# Designing a nanobody against GlcNAc-PI de-N-acetylase

The target is GlcNAc-PI de-N-acetylase from Chloroflexota, possibly a single domain of the protein.

Target sequence: MNETYIPQCAVLIYAHPDDIEFSAGGTAAKWAQNGSQVFFVIITDGNVGSHEEGMTADRLIETRRNEQRAAAEIIGAKECIFLGYHDGLLQPTLELRKELVRLIRRYKPNVVVCGDPTNFFPSETRINHPDHRAAATAALDATFPAAEMPLLYPDMEAEGLTPHKVNYVYVSNPTDEANFYVDTSDSIDYKIQALRKHSSQLGDWDPEEPIKAWNRDTGKKVGFQYAERFLRITLKEPEIESEAGQANE

Starting nanobody sequence: QVQLQESGGGLVQAGGSLRLSCAASGSNFVILKTGWYRQAPGKEREQVAGIKHDGKTNYADSVKGRFTISRDNDTVYLQMNSLKPEDTAVYYCAAEGLLDIMSIEIRDYWGQGTQVTVSS

In silico complex, binder last:
């Protein structure tokens, strides 16, 4: 249930600023360190998140975008894309799906990373945020079948945004048991430093001990010091290298 | 759904030893740290020893050199040597559990306590 796989390109699609760092920051950093082109898609503006007294929604948007860009720089991501949907009110609309299809066809990722839209109850004391579920639904629907369908969006074809089939979807925090582990032992420090950039949300709380504890516990199951885990869905196997295949061309 | 169960308390002569156990059960949580606390009649509860998720330990000055905290999987132990009458107390296991990393949901869990009595 764990493999060494470094995608050429990955797109991570999540609802709010900081979601990526919590869910897959070690994996994203590992991929970037190993030459992957990594892109962050943040669907909402984060304007009703945690804040100091006197903070306005508009100032919080600007603050959280700057924090996300700083975190992405630590990770080594190539770009942060902000879609500007209203925090707290996200729905998995056809408009959102189409925007995500544009991004998938533009960047042509081998991997899409997102949450699990079916995970309503992550703990005995929590209901999963509706924006998380909406973002995950839209990301999955955009990936399959919409990104692969040549006739669905004729305007995209005219723009040169041709159909694209993703190899894998990595689903974080899945309802079903995770089947795939990423060794983040050499990247967890990047995850922690990136999380620290989200000052407006963390305040005085430091992520190091909780993140290390969580990822250490995950890593024990597969013999890594630290790991992140996913449900990995295979839509298309990557091309298999052949030692002798080139000789018969 | 997280539960802590202590065992190993009892009566012992001064200079003797006891080994307390704290077994954690439940699912969907990660322990950040586990501690042993004690409370003698009429006194405030005090931490005796702690162990963090990375194995680092700490001890109250009154027990350093006599008590050892350790962990084996889901069970935390307190080995108590060279016991003194002033070690007489109810000993509690407590854990700080992380329930969700996305929202940084942390809760404290306590066992019911086990009596340790050290006679002269």
């Amino acid at each position: 249930m764990n493999e060494t796989y470094i995608p050429q390109c990955a797109v991570l699609i999540y609802a709010h600023p900081d979601d990526i760092e919590f869910s897959a920051g070690g994996t994203a950093a590992k991929w970037a360190q190993n030459g992957s082109q990594v892109f962050f898609v943040i669907i909402t503006d984060g304007n009703v998140g945690s804040h100091e007294e006197g903070m306005t929604a508009d100032r919080l948007i600007e603050t959280r975008r700057n924090e996300q860009r700083a975190a992405a720089e630590i990770i080594g991501a190539k770009e942060c894309i902000f879609l500007g949907y209203h925090d707290g009110l996200l729905q998995p609309t056809l408009e959102l799906r189409k925007e995500l299809v544009r991004l998938i066809r533009r960047y042509k990722p081998n991997v899409v990373v997102c949450g699990d839209p079916t995970n309503f109850f992550p703990s005995e004391t929590r209901i999963n945020h509706p924006d998380h579920r909406a973002a995950a639904t839209a990301a999955l629907d955009a990936t399959f079948p919409a990104a692969e369908m040549p006739l669905l969006y004729p305007d995209m074809e005219a723009e040169g945004l041709t159909p694209h089939k993703v190899n894998y979807v990595y689903v974080s925090n899945p309802t079903d048991e995770a089947n795939f582990y990423v060794d983040t032992s050499d990247s967890i420090d990047y995850k922690i430093q990136a999380l620290r950039k989200h000052s407006s949300q963390l305040g005085d709380w430091d992520p190091e001990e909780p993140i290390k504890a969580w990822n250490r516990d995950t890593g024990k199951k597969v013999g890594f010091q630290y790991a992140e885990r996913f449900l990995r869905i295979t839509l298309k196997e990557p091309e298999i290298e052949s030692e002798a295949g080139q000789a018969n061309e | 759904q997280v539960q802590l169960q202590e065992s190993g308390g009892g009566l012992v002569q001064a200079g003797g030893s006891l080994r307390l156990s704290c077994a954690a059960s439940g699912s969907n949580f990660v322990i950040l740290k586990t501690g042993w606390y004690r409370q003698a009649p009429g006194k405030e509860r005090e931490q005796v020893a702690g162990i963090k998720h990375d194995g680092k330990t700490n001890y109250a000055d009154s027990v350093k050199g006599r008590f050892t905290i350790s962990r084996d999987n889901d069970t935390v132990y307190l080995q108590m040597n060279s016991l003194k009458p002033e070690d007489t107390a109810v000993y509690y296991c407590a854990a700080e559990g992380l329930l969700d990393i996305m929202s940084i949901e942390i809760r404290d869990y306590w066992g019911q306590g086990t009596q340790v009595t050290v006679s002269s």

The site combines helical target residues, including F22, S23 and E209 to D217, with loop residues, including P122 to R126, N173 and W205. Numbering is sequential along each chain and follows no antibody scheme. All structures and binding effects here are predicted by computer, and none is measured in a laboratory. Each round edits the parent, the best nanobody so far, which stays in place unless the variant beats it.

1. What happens with D54Y in CDR2 and E105S in CDR3? The variant is far inferior by the score. Y54 removes a like-charge clash with target E209 and rests against target K212. S105 keeps the hydrogen bond to target T125 but gives up target S123 and R126. Losing an acid near that arginine may contribute, though the two edits cannot be separated.

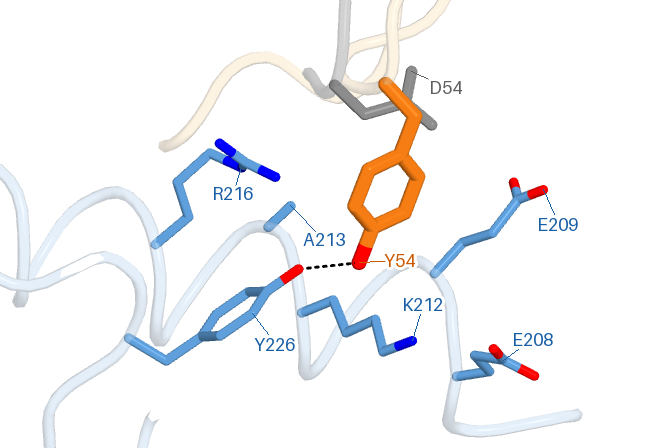
D54Y near target E209 and K212, with the old side chain gray, the new one orange and target residues blue. Each close-up shows one of several predicted models, with close polar atoms joined by dashes; only those that persist from model to model count as bonds in the text.

2. How do L32P in CDR1 and S103Y in CDR3 fare? By the score, they are inferior to the parent. P32 sits closer against target E209 and P210. Y103 trades serine's hydrogen bond to target R126 for one to the backbone of target I127. The nanobody shifts, and its H53 loses contact with target K212 and its bond to E209, so the new contacts may come at the expense of the overall fit.

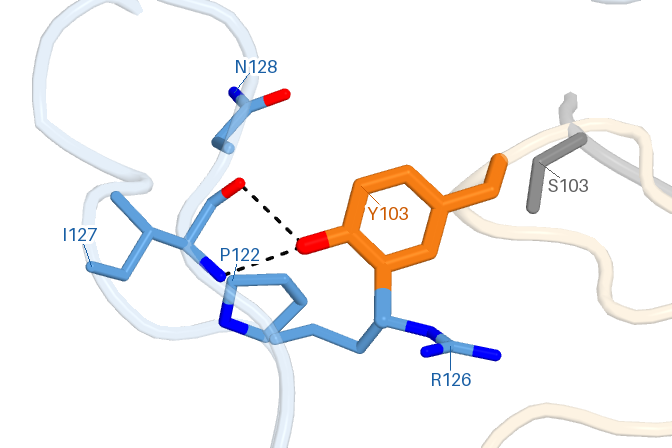
S103Y with target R126 and I127.

3. What comes of H53W in CDR2 with E105D in CDR3? This pair is superior by the score and is carried forward. W53 gives up histidine's hydrogen bond to target E209, keeps target K212 and A213, and reaches target R216. A broad indole ring plausibly suits the long stems of lysine and arginine. The shorter D105 keeps the charge and the bond to target T125, though not the one to S123. Either edit could supply the gain.

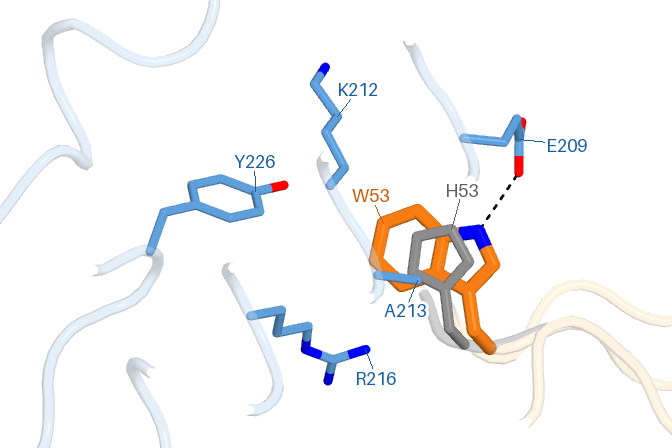
H53W with target E209, K212, A213 and R216.

4. What do L98G, I104T and I106F do to CDR3? They leave the design far inferior by the score. L98 lay against target P210 and W214, whereas G98 only grazes W214. T104 still meets target F22 and W205, and F106 picks up P210, but binder I101 loses target P210 and I211. Thinner nonpolar packing along the helix is a likely cause.

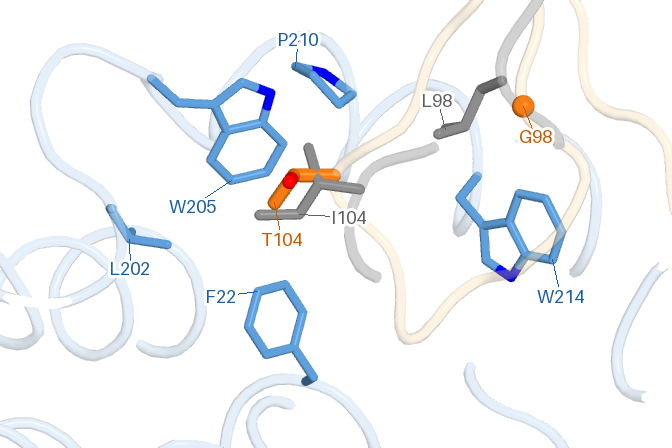
I104T and L98G with target F22, W205, P210 and W214.

5. How does CDR3 respond to S103A and I106P? The result is inferior by the score. Both old side chains touched the target only lightly; now A103 brushes target W205 and P106 has no lasting contact. Binder I101 loses target P210, D105 loses its bond to target T125, and binder R71 comes near the like-charged target R216. The edits may act indirectly, by reshaping the loop.

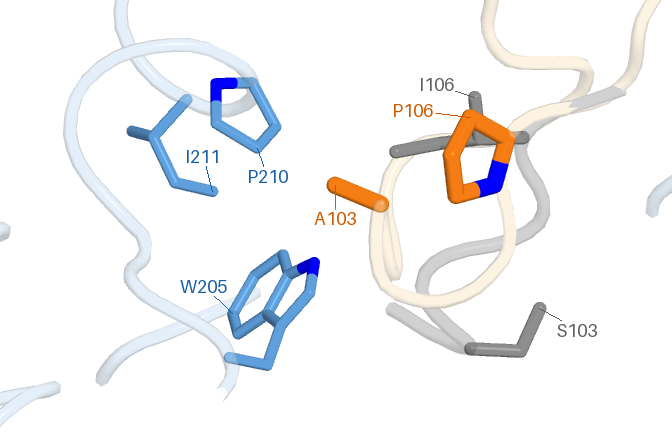
S103A and I106P near target W205, P210 and I211, with the old binder laid onto the new pose.

6. Where do K52R in CDR2 and I104G and R107E in CDR3 lead? They give a design far inferior by the score, with no reliably predicted placement on the target. In the parent, K52 forms a salt bridge with target E209, I104 lies against target F22 and W205, and R107 rests on target T125. Without a trustworthy structure, no single edit can be blamed.

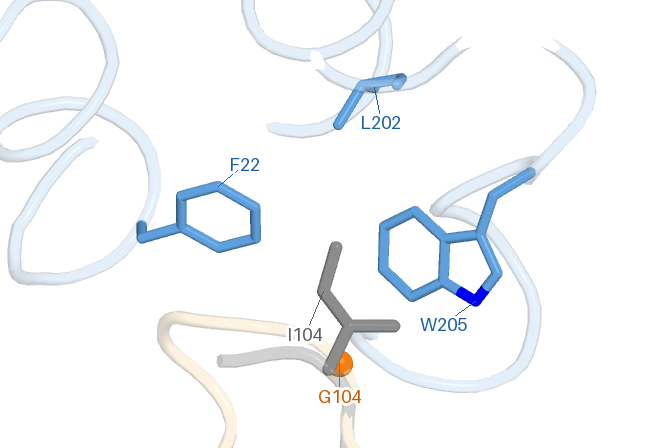
I104G with target F22, L202 and W205.

7. What is the effect of L98I, M102Y and I104P in CDR3? The score puts this variant superior to the parent, and all three edits stay. I98 keeps target P210 and W214, and P104 keeps target F22 and W205. Y102 moves from methionine's contact with F22 to target S23 and N173, polar neighbors that may suit tyrosine. Binder I106 also gains P210. Proline may steady the loop while preserving its nonpolar contacts, but the credit is shared.

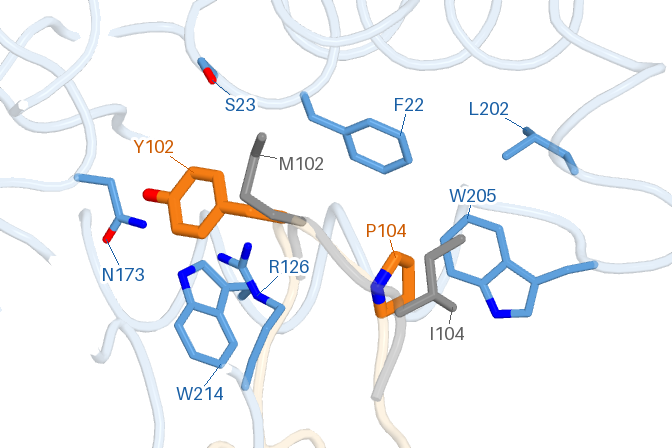
M102Y and I104P with target F22, S23, N173 and W205.

8. What follows from D54E in CDR2 and G97V in CDR3? The design is superior by the score and becomes the parent. Direct contacts do not explain it: either acid at 54 only skims target R216, and neither residue at 97 holds a contact. Elsewhere, the backbones of binder S103 and P104 gain hydrogen bonds to target R126, while binder D100 stops resting on it. Valine, less flexible than glycine, might help set the loop's shape.

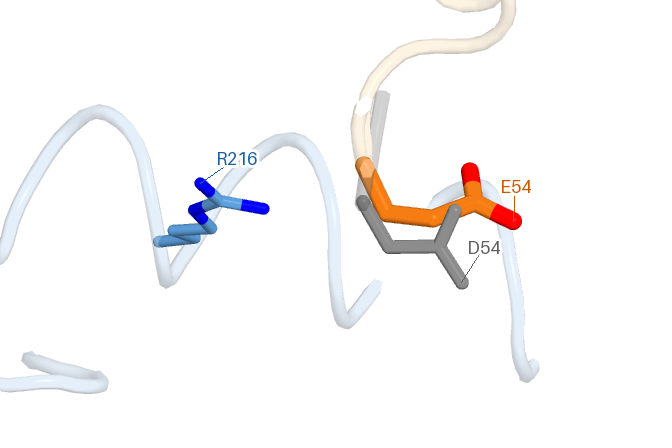
D54E beside target R216.

9. How do W53H in CDR2 and Y102M and P104G in CDR3 compare with the parent? By the score, they are far inferior. H53 hydrogen bonds to target E209 and R216, but binder K52 loses its salt bridge to E209. M102 touches target F22 and S23 and misses N173. G104 gives up proline's contacts with target F22, W205 and R126. The new hydrogen bonds apparently cannot offset these losses.

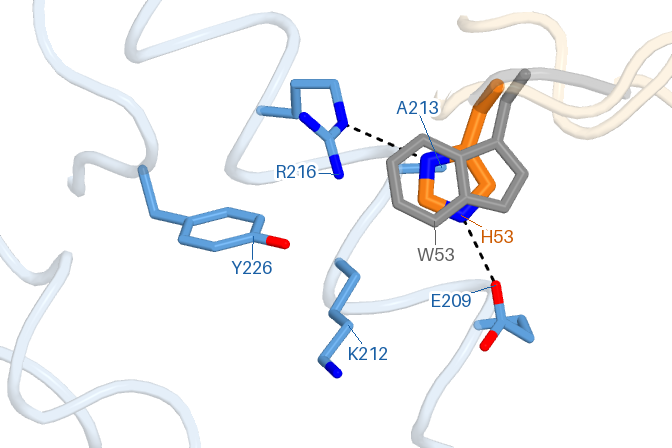
W53H with target E209, K212, A213 and R216.

10. What about E54D in CDR2 with E96R and Y102P in CDR3? The outcome is far inferior by the score. Position 54 still only skims target R216, and position 96 has no steady contact before or after. P102 keeps target N173 but loses S23. That small change hardly explains the drop; the charge reversal or added proline may disturb the loop.

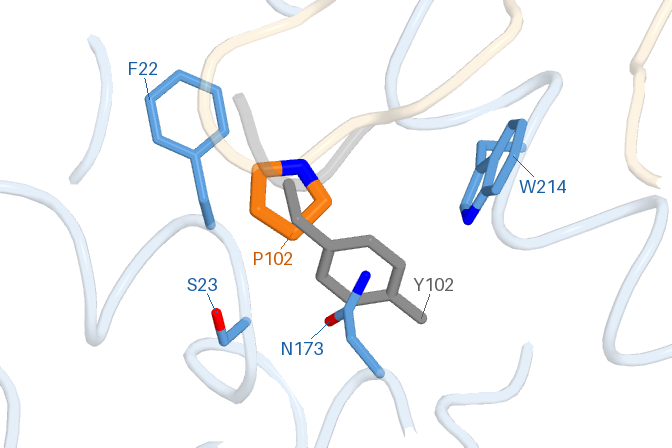
Y102P with target F22, S23, N173 and W214.

11. How does the design do with I101G and D105Y in CDR3? It comes out far inferior by the score. I101 nestled against target P210, I211 and W214, while G101 merely brushes target F22 and W214. Y105 loses the hydrogen bond to target T125, and both backbone bonds to target R126 disappear. A nonpolar anchor and a polar one go together, and either loss could matter.

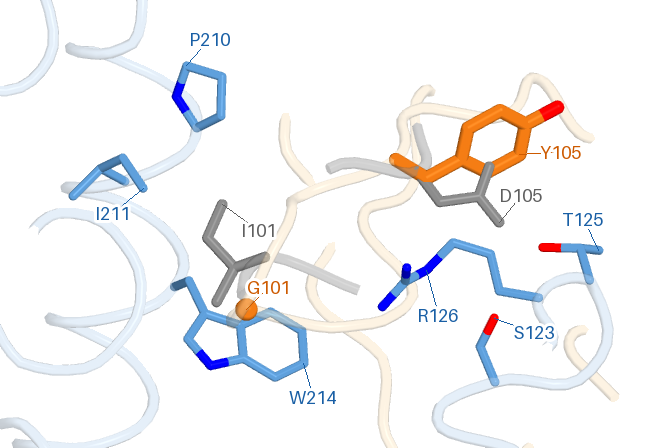
I101G and D105Y with target T125, R126, P210, I211 and W214.

12. What do L99N and Y109I in CDR3 bring? They bring a design far inferior by the score. L99 rested on target T125, but the more polar N99 makes only glancing contacts. I109 has no hydroxyl to continue tyrosine's hydrogen bond to target E124. Binder L32 and I101 also lose target P210, suggesting that changes at the target loop can loosen packing on the helix.

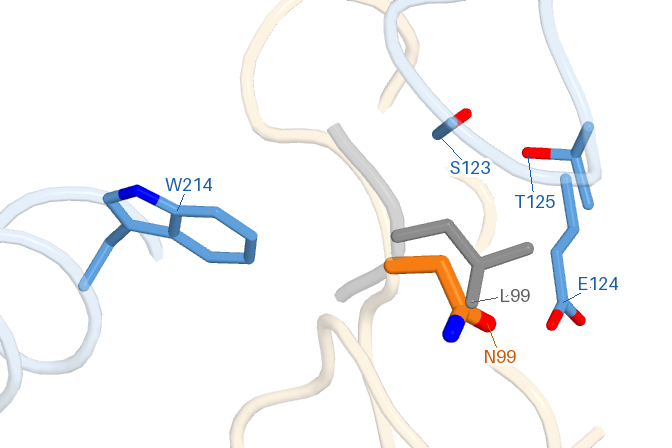
L99N with target S123, E124, T125 and W214.

13. What results from K52S in CDR2 with I98L and Y102M in CDR3? This set proves far inferior by the score. S52, short and uncharged, loses the salt bridge to target E209. L98 keeps target P210 and W214, and M102 keeps target S23 and N173 while adding F22. The missing bridge is the clearest suspect, though binder L32 and I106 also lose P210.

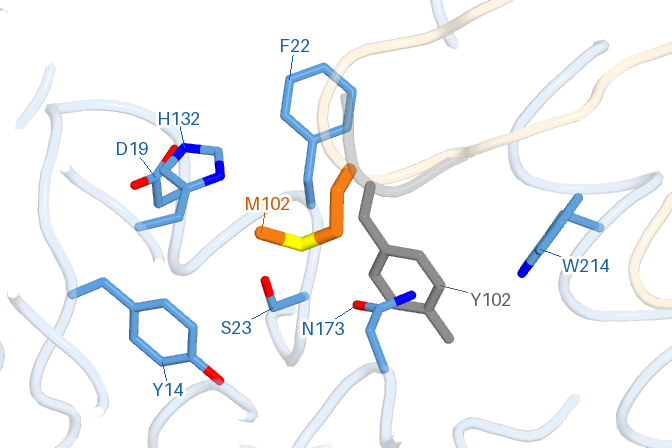
Y102M with target F22, S23 and N173.

14. How do D105L and I106T in CDR3 turn out? The score rates them far inferior to the parent. D105 bonded to target T125 and lay against R126, and I106 met target W205 and P210. Neither replacement holds a contact. Leucine now faces a polar patch and threonine a nonpolar one, which probably suits neither.

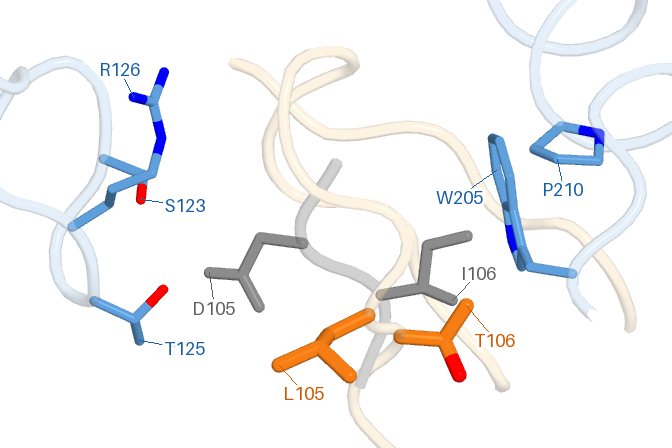
D105L and I106T with target T125, R126, W205 and P210.

15. What happens with F29V in CDR1 and I101E in CDR3? The variant is far inferior by the score. V29 loses phenylalanine's light touch on target W214. E101 keeps W214 and hydrogen bonds to target N215 but leaves P210 and I211. The nanobody shifts, breaking the salt bridge from its K52 to target E209. A charge probably fits poorly in this nonpolar patch.

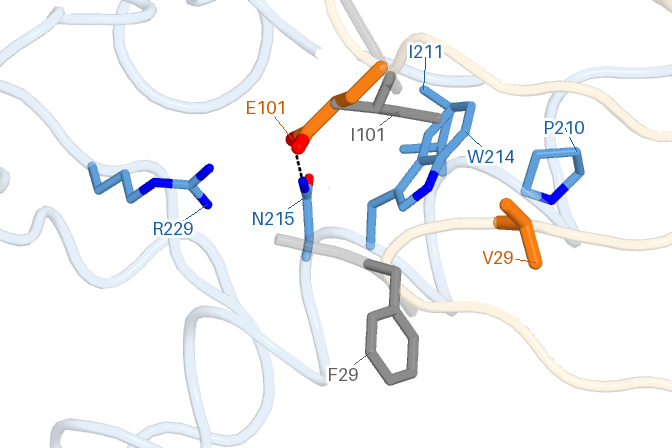
I101E and F29V with target P210, I211, W214 and N215.

16. What comes of L32M in CDR1 and D105E in CDR3? By the score, the pair is far inferior. M32 keeps target E209 and P210 and adds A213. E105 loses aspartate's hold on target T125 and R126, and binder P104 loses target F22. Glutamate did reach T125 in the starting design, so its extra length may be a problem only in the remodeled loop.

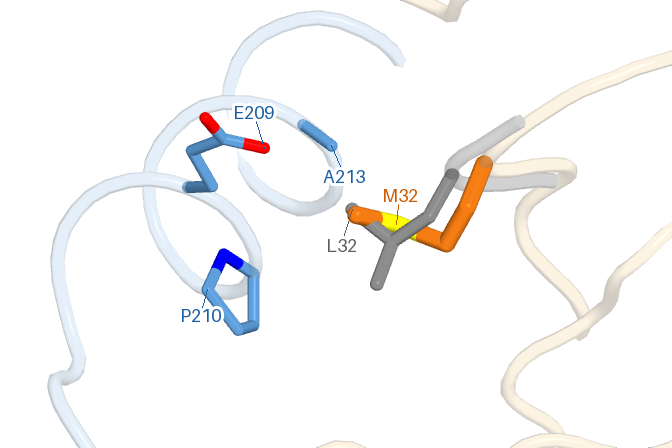
L32M with target E209, P210 and A213.

The best design comes from round 8 and carries H53W, D54E, G97V, L98I, M102Y, I104P and E105D. It is far superior to the start by the score, and its interface is predicted with confidence.

Final nanobody sequence: QVQLQESGGGLVQAGGSLRLSCAASGSNFVILKTGWYRQAPGKEREQVAGIKWEGKTNYADSVKGRFTISRDNDTVYLQMNSLKPEDTAVYYCAAEVILDIYSPDIRDYWGQGTQVTVSS

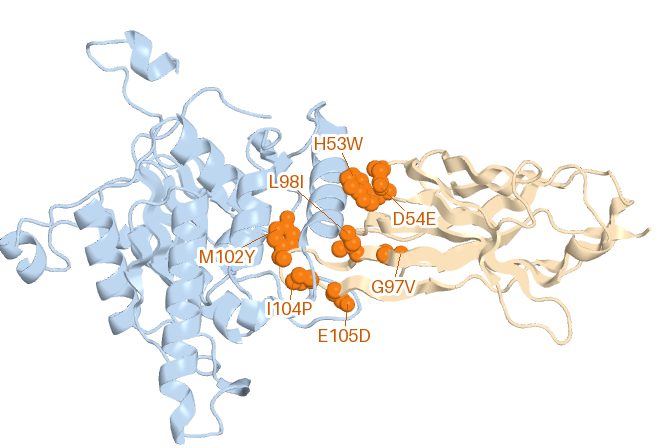
The final complex, with the target pale blue, the binder pale orange and side chains that differ from the start as orange spheres.

What does this target want from a binder? Every round combines edits, so each preference is an inference. The predictions favor nonpolar side chains against target P210, I211 and W214, chiefly binder I98 and I101, supported by V30, L32 and I106. Along the same helix, they favor K52 pairing with target E209 and a large aromatic at 53 covering target K212, A213 and R216. They also favor Y102 beside target S23 and N173, and P104 against target F22 and W205. At the target loop, they favor a short acid at 105 and a leucine at 99 for T125, Y109 for E124, and a binder backbone placed to bond with R126. They weigh against glycine at 98, 101 or 104, a charge at 101, removing the acid at 105 or the lysine at 52, and new contacts gained by displacing the nanobody.